Nanobody mutations at the surface of a Sarcoptiformes sulfiredoxin

The binder covered a surface of sulfiredoxin from Sarcoptiformes where strands, loops and a helix brought aromatic and other nonpolar side chains together, with charged residues alongside. The binder was a nanobody (VHH) of 118 residues. All structures and effects on binding were computed with a model, and none was measured.

Target sequence: MSSDKLTSIHTAQIDEIHDVPLIVIRRPIPPVLDEVKVKSLMETYKTNPNQIPPIDVMWIKGSEGGNYYYSFGGCHRFEAVKRLKMEKIKCKLFQTSADDLLFYLGTKPDLK

Starting binder sequence: QVQLVESGGGLVRPGGSLRLSCAASGSISSFFVVGWYRQAPGKQRELVARILREGFAGYADSVKGRFTISRDNAKNAVYLQMNSLKPEDTAVYYCNAGYTLSTSNSYWGQGTQVTVSS

The two are predicted to dock like this:
């Protein structure tokens, strides 16, 4: 209970953390990559992955029960994981509506 | 509890500029999203601009190209730079910060008045 109490103190700031397959994450913003930073992250993923924070991901439930994942940041972490051929990346999920996503995309995707 | 305090409002002529600031009592870097809303007399509060923790911003169509939202974690503040102001921008402007895009569990400031008139 005491260790759970410390975890629940951060509940309002912490969305669920999940290992999400790279192939389901949509990234509508082209990345701007610093190669030195990508290579440094690749090394850290191999040696001490717990030092690398999860990327922020918007999670949308579709109209027919589908799950959709959008990421707008974390391009260096995503690229590092991709180059290492890892199947999943740690994500902090933020439940989002398709209407809220319209505000950022300029169009509303038809997500089922 | 986090408190948000807006400043920088005032009276300005059409075509003028103002910079709104929002200071937070807690760490602004912990919020997933921060934004500005406005409410004109007799109208519903409307979203003006939002910026995500990782820097991506969205704007209402009525302000695109004229307003710029930014967040400065070092100064623990959120800004709204408002250029080419129009009488239609007259409103009380509210800062909002939250851990999700839903405003139901978010924090609001008290508002700052912006008046654009001759």

Residues were numbered sequentially along each chain, not by an antibody scheme. At the start, the binder met the target with Phe32 in CDR1, Leu47 in the framework, Arg50, Leu52, Arg53, Glu54 and Phe56 in CDR2, and Tyr99 and Leu101 in CDR3. Each mutant was made from the best design so far, called the parent, and compared with it.

Mutant 1. Carrying L52V/Y99F, the binder formed a far weaker predicted interaction than the parent. Leu52 had rested against the target's Met58, Phe72 and Tyr104, and Tyr99 against its Gln13. The mutant could not be placed reliably. The shorter valine may have failed to reach the nonpolar cluster, but its effect could not be separated from the loss of the hydroxyl at binder position 99.

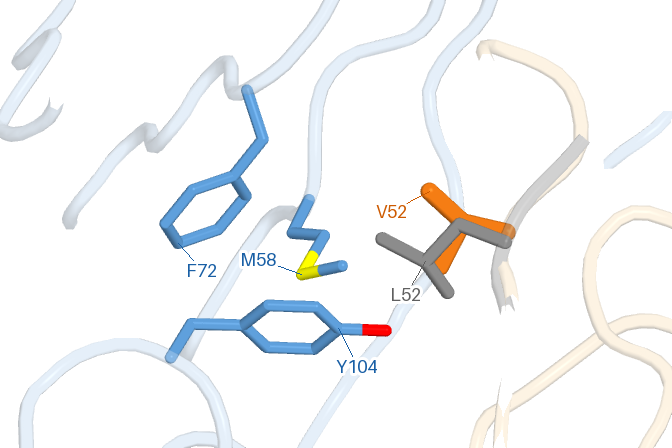
L52V is shown with the old side chain in gray, the new one in orange, and target Met58, Phe72 and Tyr104 in blue. In every panel, a dashed line is a polar contact in that particular model; the text goes by what most predictions agree on, which may be fewer bonds.

Mutant 2. Given F32S, the model expected greatly diminished binding. The binder's Phe32 had lain across the target's strand residues Asp56, Met58 and Phe94, and with serine no dependable binding mode emerged. A small polar side chain probably left this patch uncovered.

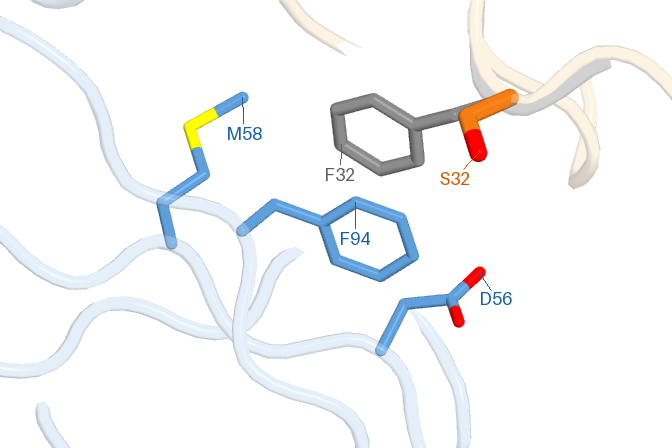
F32S is overlaid on the parent's pose beside target Asp56, Met58 and Phe94.

Mutant 3. Swapping in E54R/Y99K left a much weaker predicted binder, whose position on the target was uncertain. Glu54 had hydrogen-bonded to the backbone of target Asp56 and Gly74, despite the nearby negative charge of Asp56. Arginine could not accept hydrogen bonds as a carboxylate does, a plausible cause of the loss, although lysine also replaced the ring that had met target Gln13.

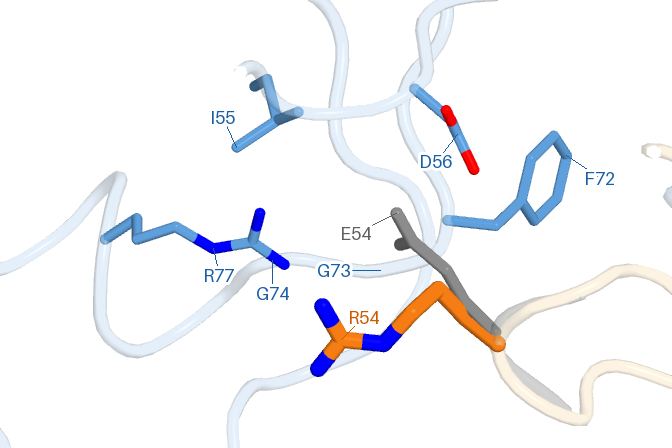
E54R is overlaid on the parent's pose near target Asp56, Gly73, Gly74 and Arg77.

Mutant 4. The G58A change hurt predicted binding. The binder's Gly58, in CDR2, had only grazed target Phe103 and Tyr104. Alanine added a methyl group and restricted the backbone, but the modelled complex was too uncertain for contacts to explain the loss.

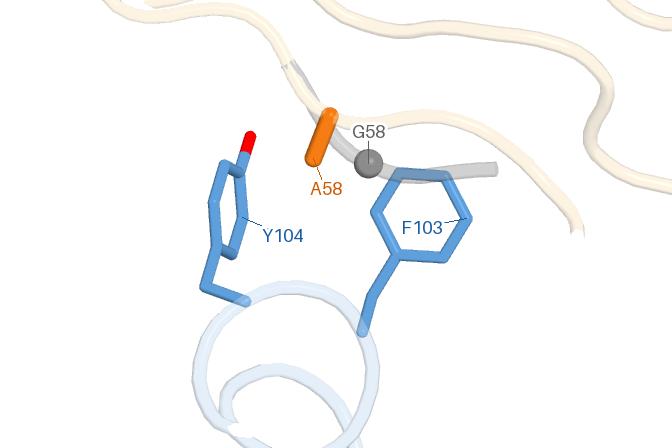
G58A is shown beside target Phe103 and Tyr104.

Mutant 5. When R50I/Y59L was applied, computed binding went down sharply. Arg50 had formed a salt bridge with target Asp100, whereas Tyr59 had merely brushed target Phe103. No reliable complex was obtained. Losing the charge pair seemed the likelier cause, but neither mutation was tested alone.

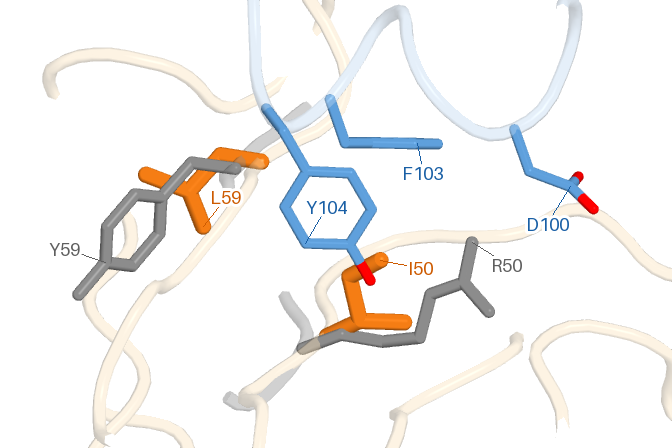
R50I/Y59L is shown with target Asp100, Phe103 and Tyr104.

Mutant 6. Carrying I28L/F32L, the binder formed a stronger predicted interaction and became the new parent. Leu32 kept the contacts that phenylalanine had made with target Asp56, Met58 and Phe94, while binder residue 28 had no lasting contact before or after. Elsewhere, the binder's Arg50 gained packing against target Phe103. An aromatic ring was thus dispensable at position 32, although the gain could have come from a better fit there, an indirect effect of Leu28 on CDR1, or both.

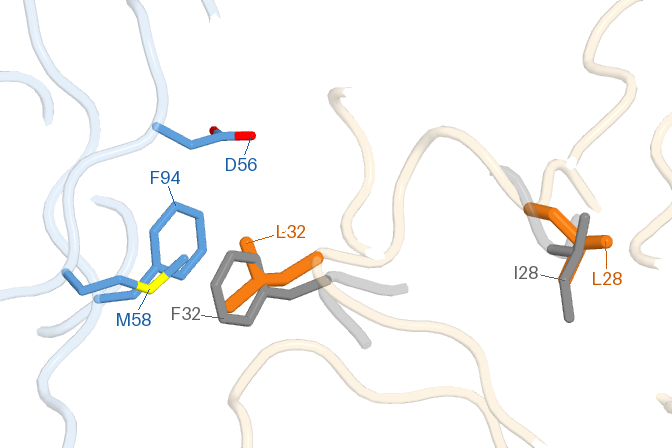
I28L/F32L is shown with target Asp56, Met58 and Phe94.

Mutant 7. Given L32M/F56Y, the model expected much poorer binding and found no convincing placement. Leu32 had covered the strand patch, and Phe56 had nestled against target Ile29, Phe72 and Tyr104. A new hydroxyl in those largely nonpolar surroundings may have been costly, as may the more flexible methionine at position 32.

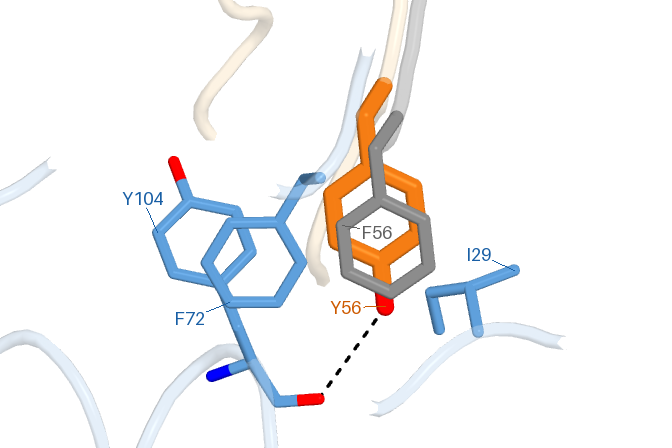
F56Y is shown with target Ile29, Phe72 and Tyr104.

Mutant 8. Swapping in R53V/E54N made the nanobody a far weaker binder in the prediction. In the parent, Arg53 formed a salt bridge with target Asp56, and Glu54 paired with target Arg77 as well as bonding to the backbone of Asp56 and Gly74. The mutant had no well-defined pose. Neutral replacements could form neither salt bridge, which probably undermined this polar part of the interface.

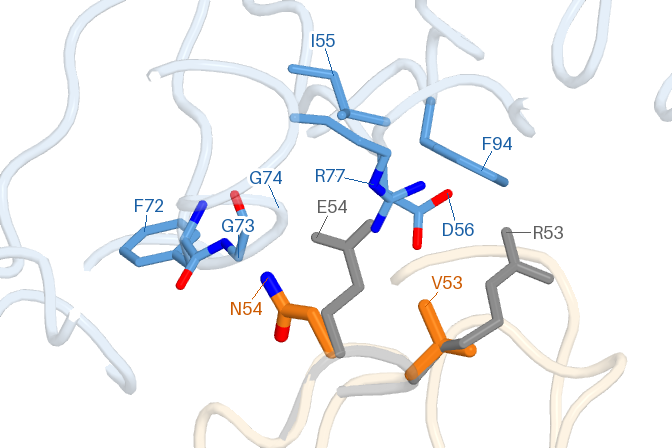
R53V/E54N is overlaid on the parent's pose near target Asp56, Gly74, Arg77 and Phe94.

Mutant 9. The Y99H change was roughly neutral for predicted binding, and the parent was retained. In this parent Tyr99 only skimmed target Phe94, and histidine did the same. So marginal a contact apparently made the smaller, more polar ring easy to accommodate.

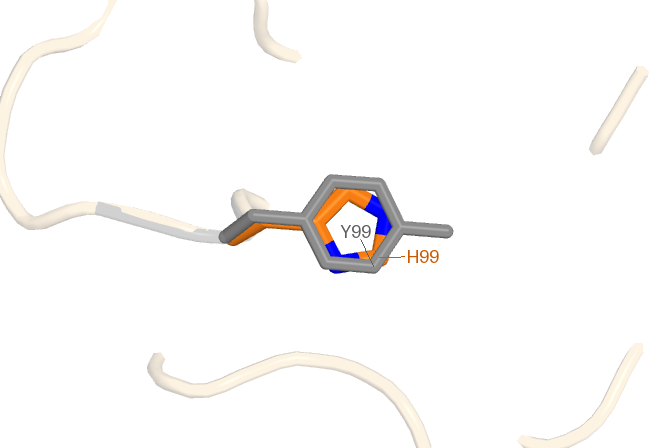
Y99H is shown with no target residue near enough to be drawn.

Mutant 10. When L52Y was applied, modelled binding fell steeply. Leu52 had fitted against target Met58, Phe72 and Tyr104, but the tyrosine mutant could not be positioned with confidence. Its bulky, rigid ring and polar tip were probably a poor match for the space, even with aromatic neighbours on offer.

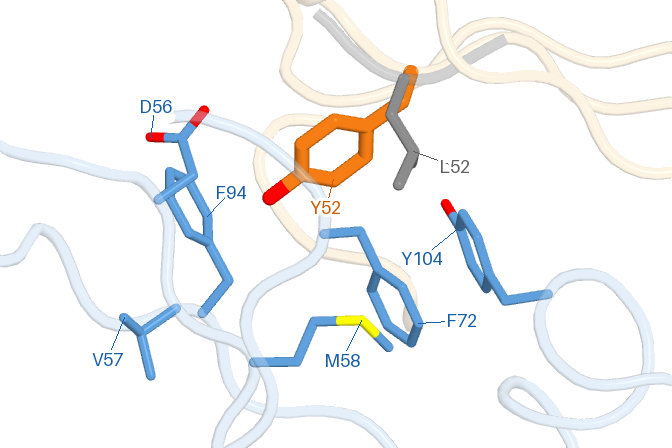
L52Y is shown among target residues including Met58, Phe72, Phe94 and Tyr104.

Mutant 11. Carrying L52R/Y59I, the binder was predicted to interact far more weakly than the parent, and its new contacts could not be trusted. Arginine put a charge where Leu52 had met the target's nonpolar cluster, likely an expensive burial. Tyr59 had made only glancing contact with target Phe103, though its replacement may also have contributed.

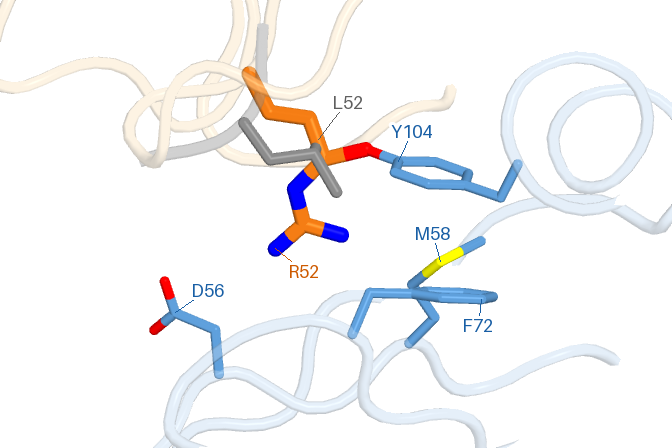
L52R is shown with target Asp56, Met58, Phe72 and Tyr104.

Mutant 12. Given Y99W/S104G, the model expected diminished binding. Tryptophan, like tyrosine, scarcely reached target Phe94, and the binder's residue 104 had no persistent contact as either serine or glycine. The contacts did not explain the decline; a change in the shape or flexibility of CDR3 was one possibility.

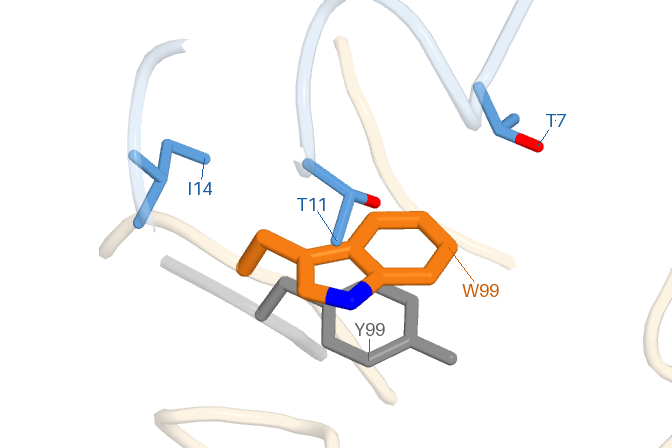
Y99W is shown with target Thr7, Thr11 and Ile14.

Mutant 13. Swapping in Y59R left an about equally good predicted binder, and the mutation was not carried forward. Arginine brushed target Phe103 as lightly as tyrosine had. This tolerance suggested that the losses in mutants 5 and 11 arose mainly at binder positions 50 and 52, although those mutants had different residues at position 59.

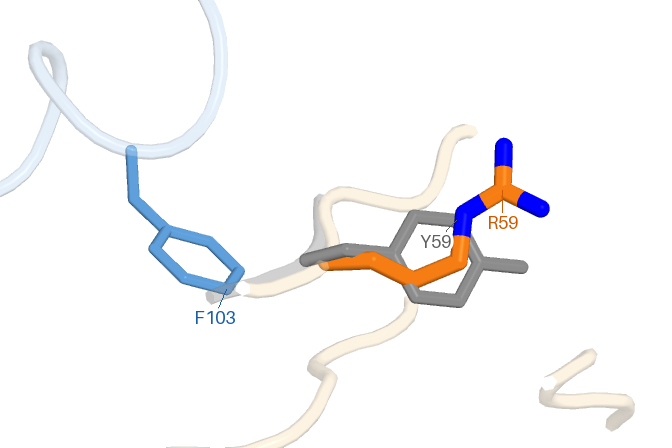
Y59R is shown beside target Phe103.

Mutant 14. The R53A change badly hurt computed binding and left no credible pose. Arg53 had paired with target Asp56 while lying near the like charge of target Lys92. Alanine removed both the attraction and the possible repulsion, so the result suggested that the arginine and its salt bridge were worth much more than any penalty from the lysine.

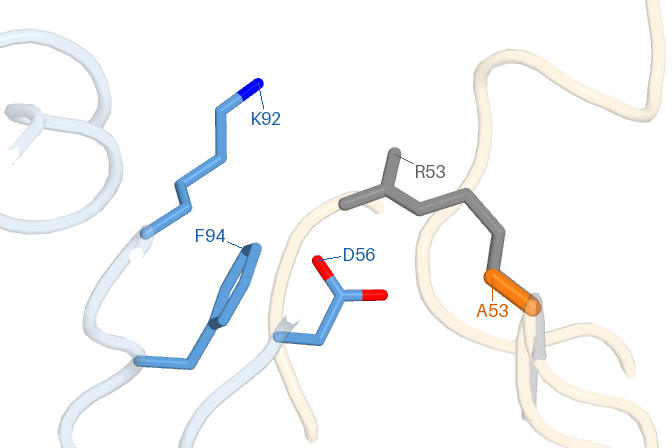
R53A is overlaid on the parent's pose beside target Asp56, Lys92 and Phe94.

Mutant 15. When L52M/G58A was applied, predicted binding went up, and this mutant became the parent. Met52 kept target Phe72 and Tyr104 but gave up Met58, while Ala58 packed against target Phe103 and Tyr104, which glycine had hardly reached. The binder's Glu54 lost its hydrogen bond to the backbone of target Gly74. Since G58A alone had been unfavorable in mutant 4, its effect may have depended on context. Flexible methionine perhaps let the methyl group settle against the aromatic pair, but L52M was never tested alone and CDR1 had also changed in the meantime.

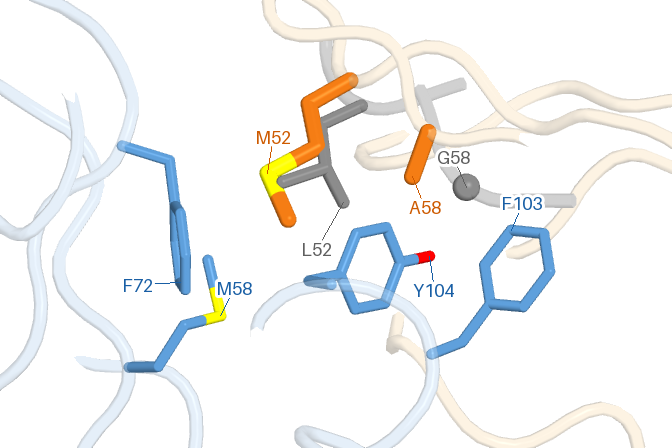
L52M/G58A is shown with target Met58, Phe72, Phe103 and Tyr104.

Mutant 16. Carrying R53Q/L101Y, the binder formed a far weaker modelled interaction, with no settled orientation. Glutamine lacked the charge that had paired Arg53 with target Asp56, and tyrosine added bulk where the binder's Leu101 had met target Met58, Thr96, Asp100 and Tyr104. Judging by mutant 14, the lost salt bridge could have sufficed, so the effect of the tyrosine remained unknown.

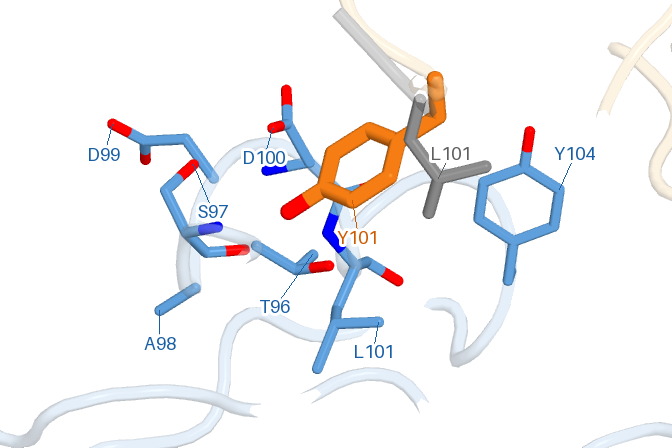
L101Y is overlaid on the parent's pose near target Thr96, Asp100 and Tyr104.

Mutant 17. Given V33A, the model expected improved binding, and the mutation was kept in the parent. Val33 had just reached target Tyr104, whereas alanine made no consistent contact. No new interaction accounted for the gain. A smaller side chain may have given neighbouring binder residues more room to settle.

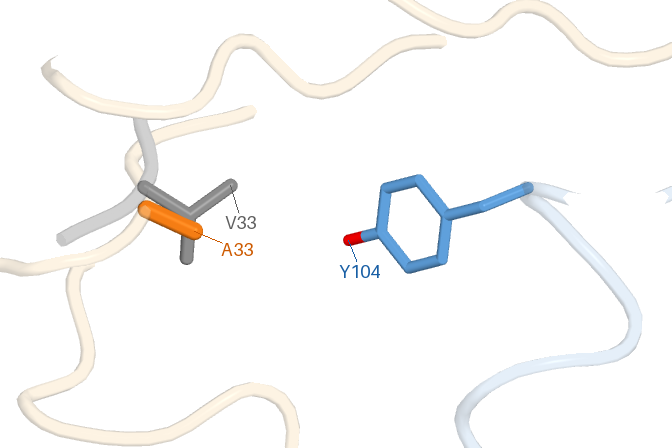
V33A is shown beside target Tyr104.

Mutant 18. Swapping in L32T left a much poorer predicted binder that could not be placed securely. Leu32 had covered target Asp56, Met58 and Phe94. Threonine was shorter and more polar, and together with serine in mutant 2 it suggested that this patch needed a sizeable hydrophobic partner.

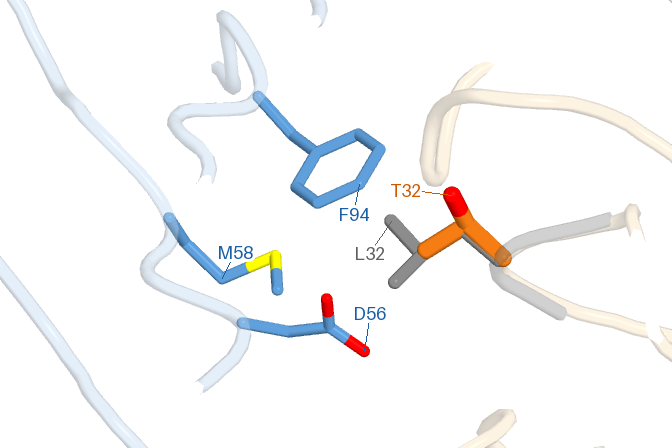
L32T is overlaid on the parent's pose beside target Asp56, Met58 and Phe94.

Mutant 19. The E54D/A58G change severely hurt predicted binding. Asp54 still touched target Gly73 and stayed near the like charge of Asp56, but lost glutamate's packing against Ile55 and Asp56, its hydrogen bond to the Asp56 backbone and its salt bridge with Arg77. Gly58 only grazed target Phe103 and Tyr104, and the binder's Arg50 and Leu101 also stopped packing against Tyr104. Aspartate seemed too short to reach its partners, though the damage could not be divided between the two mutations.

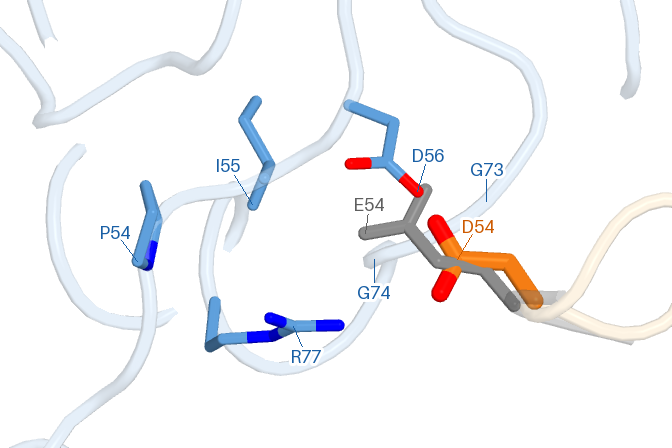
E54D is shown with target Ile55, Asp56, Gly73, Gly74 and Arg77.

The best design was mutant 17, which carried I28L/F32L/V33A/L52M/G58A. Its predicted binding was far better than that of the starting nanobody, and its interface was modelled with moderate confidence.

Final binder sequence: QVQLVESGGGLVRPGGSLRLSCAASGSLSSFLAVGWYRQAPGKQRELVARIMREGFAAYADSVKGRFTISRDNAKNAVYLQMNSLKPEDTAVYYCNAGYTLSTSNSYWGQGTQVTVSS

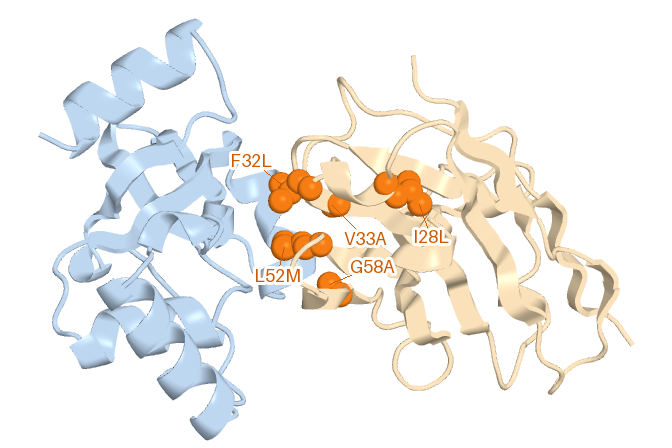
The final complex is shown with the target in pale blue, the binder in pale orange and the side chains that differ from the start as orange spheres.

Overall, the predictions favored hydrophobic side chains of closely matched size. Binder position 32 suited leucine or phenylalanine against target Met58 and Phe94. Position 52 suited leucine or methionine against target Phe72 and Tyr104, and methionine was favored in combination with Ala58, which met target Phe103 and Tyr104. Alanine was preferred to valine at position 33. The binder's Leu47, Phe56 and Leu101 completed the nonpolar surface, although their individual contributions were never isolated.

Beside that surface, the predictions favored Arg53 for its salt bridge with target Asp56, and Glu54 for its reach to the Asp56 backbone and Arg77. Arg50 also appeared worth keeping, although in the final design it hydrogen-bonded to and lay against target Tyr104 instead of pairing with Asp100. The evidence for binder positions 50 and 54 came only from double mutants. Positions 59 and 99 were peripheral, accepting arginine and histidine respectively without benefit. The clearest things to avoid were small polar residues at 32, tyrosine at 52 and removal of the arginine at 53. Paired mutations also argued, less directly, against valine or arginine at 52 and against shortening Glu54, neutralizing it or reversing its charge.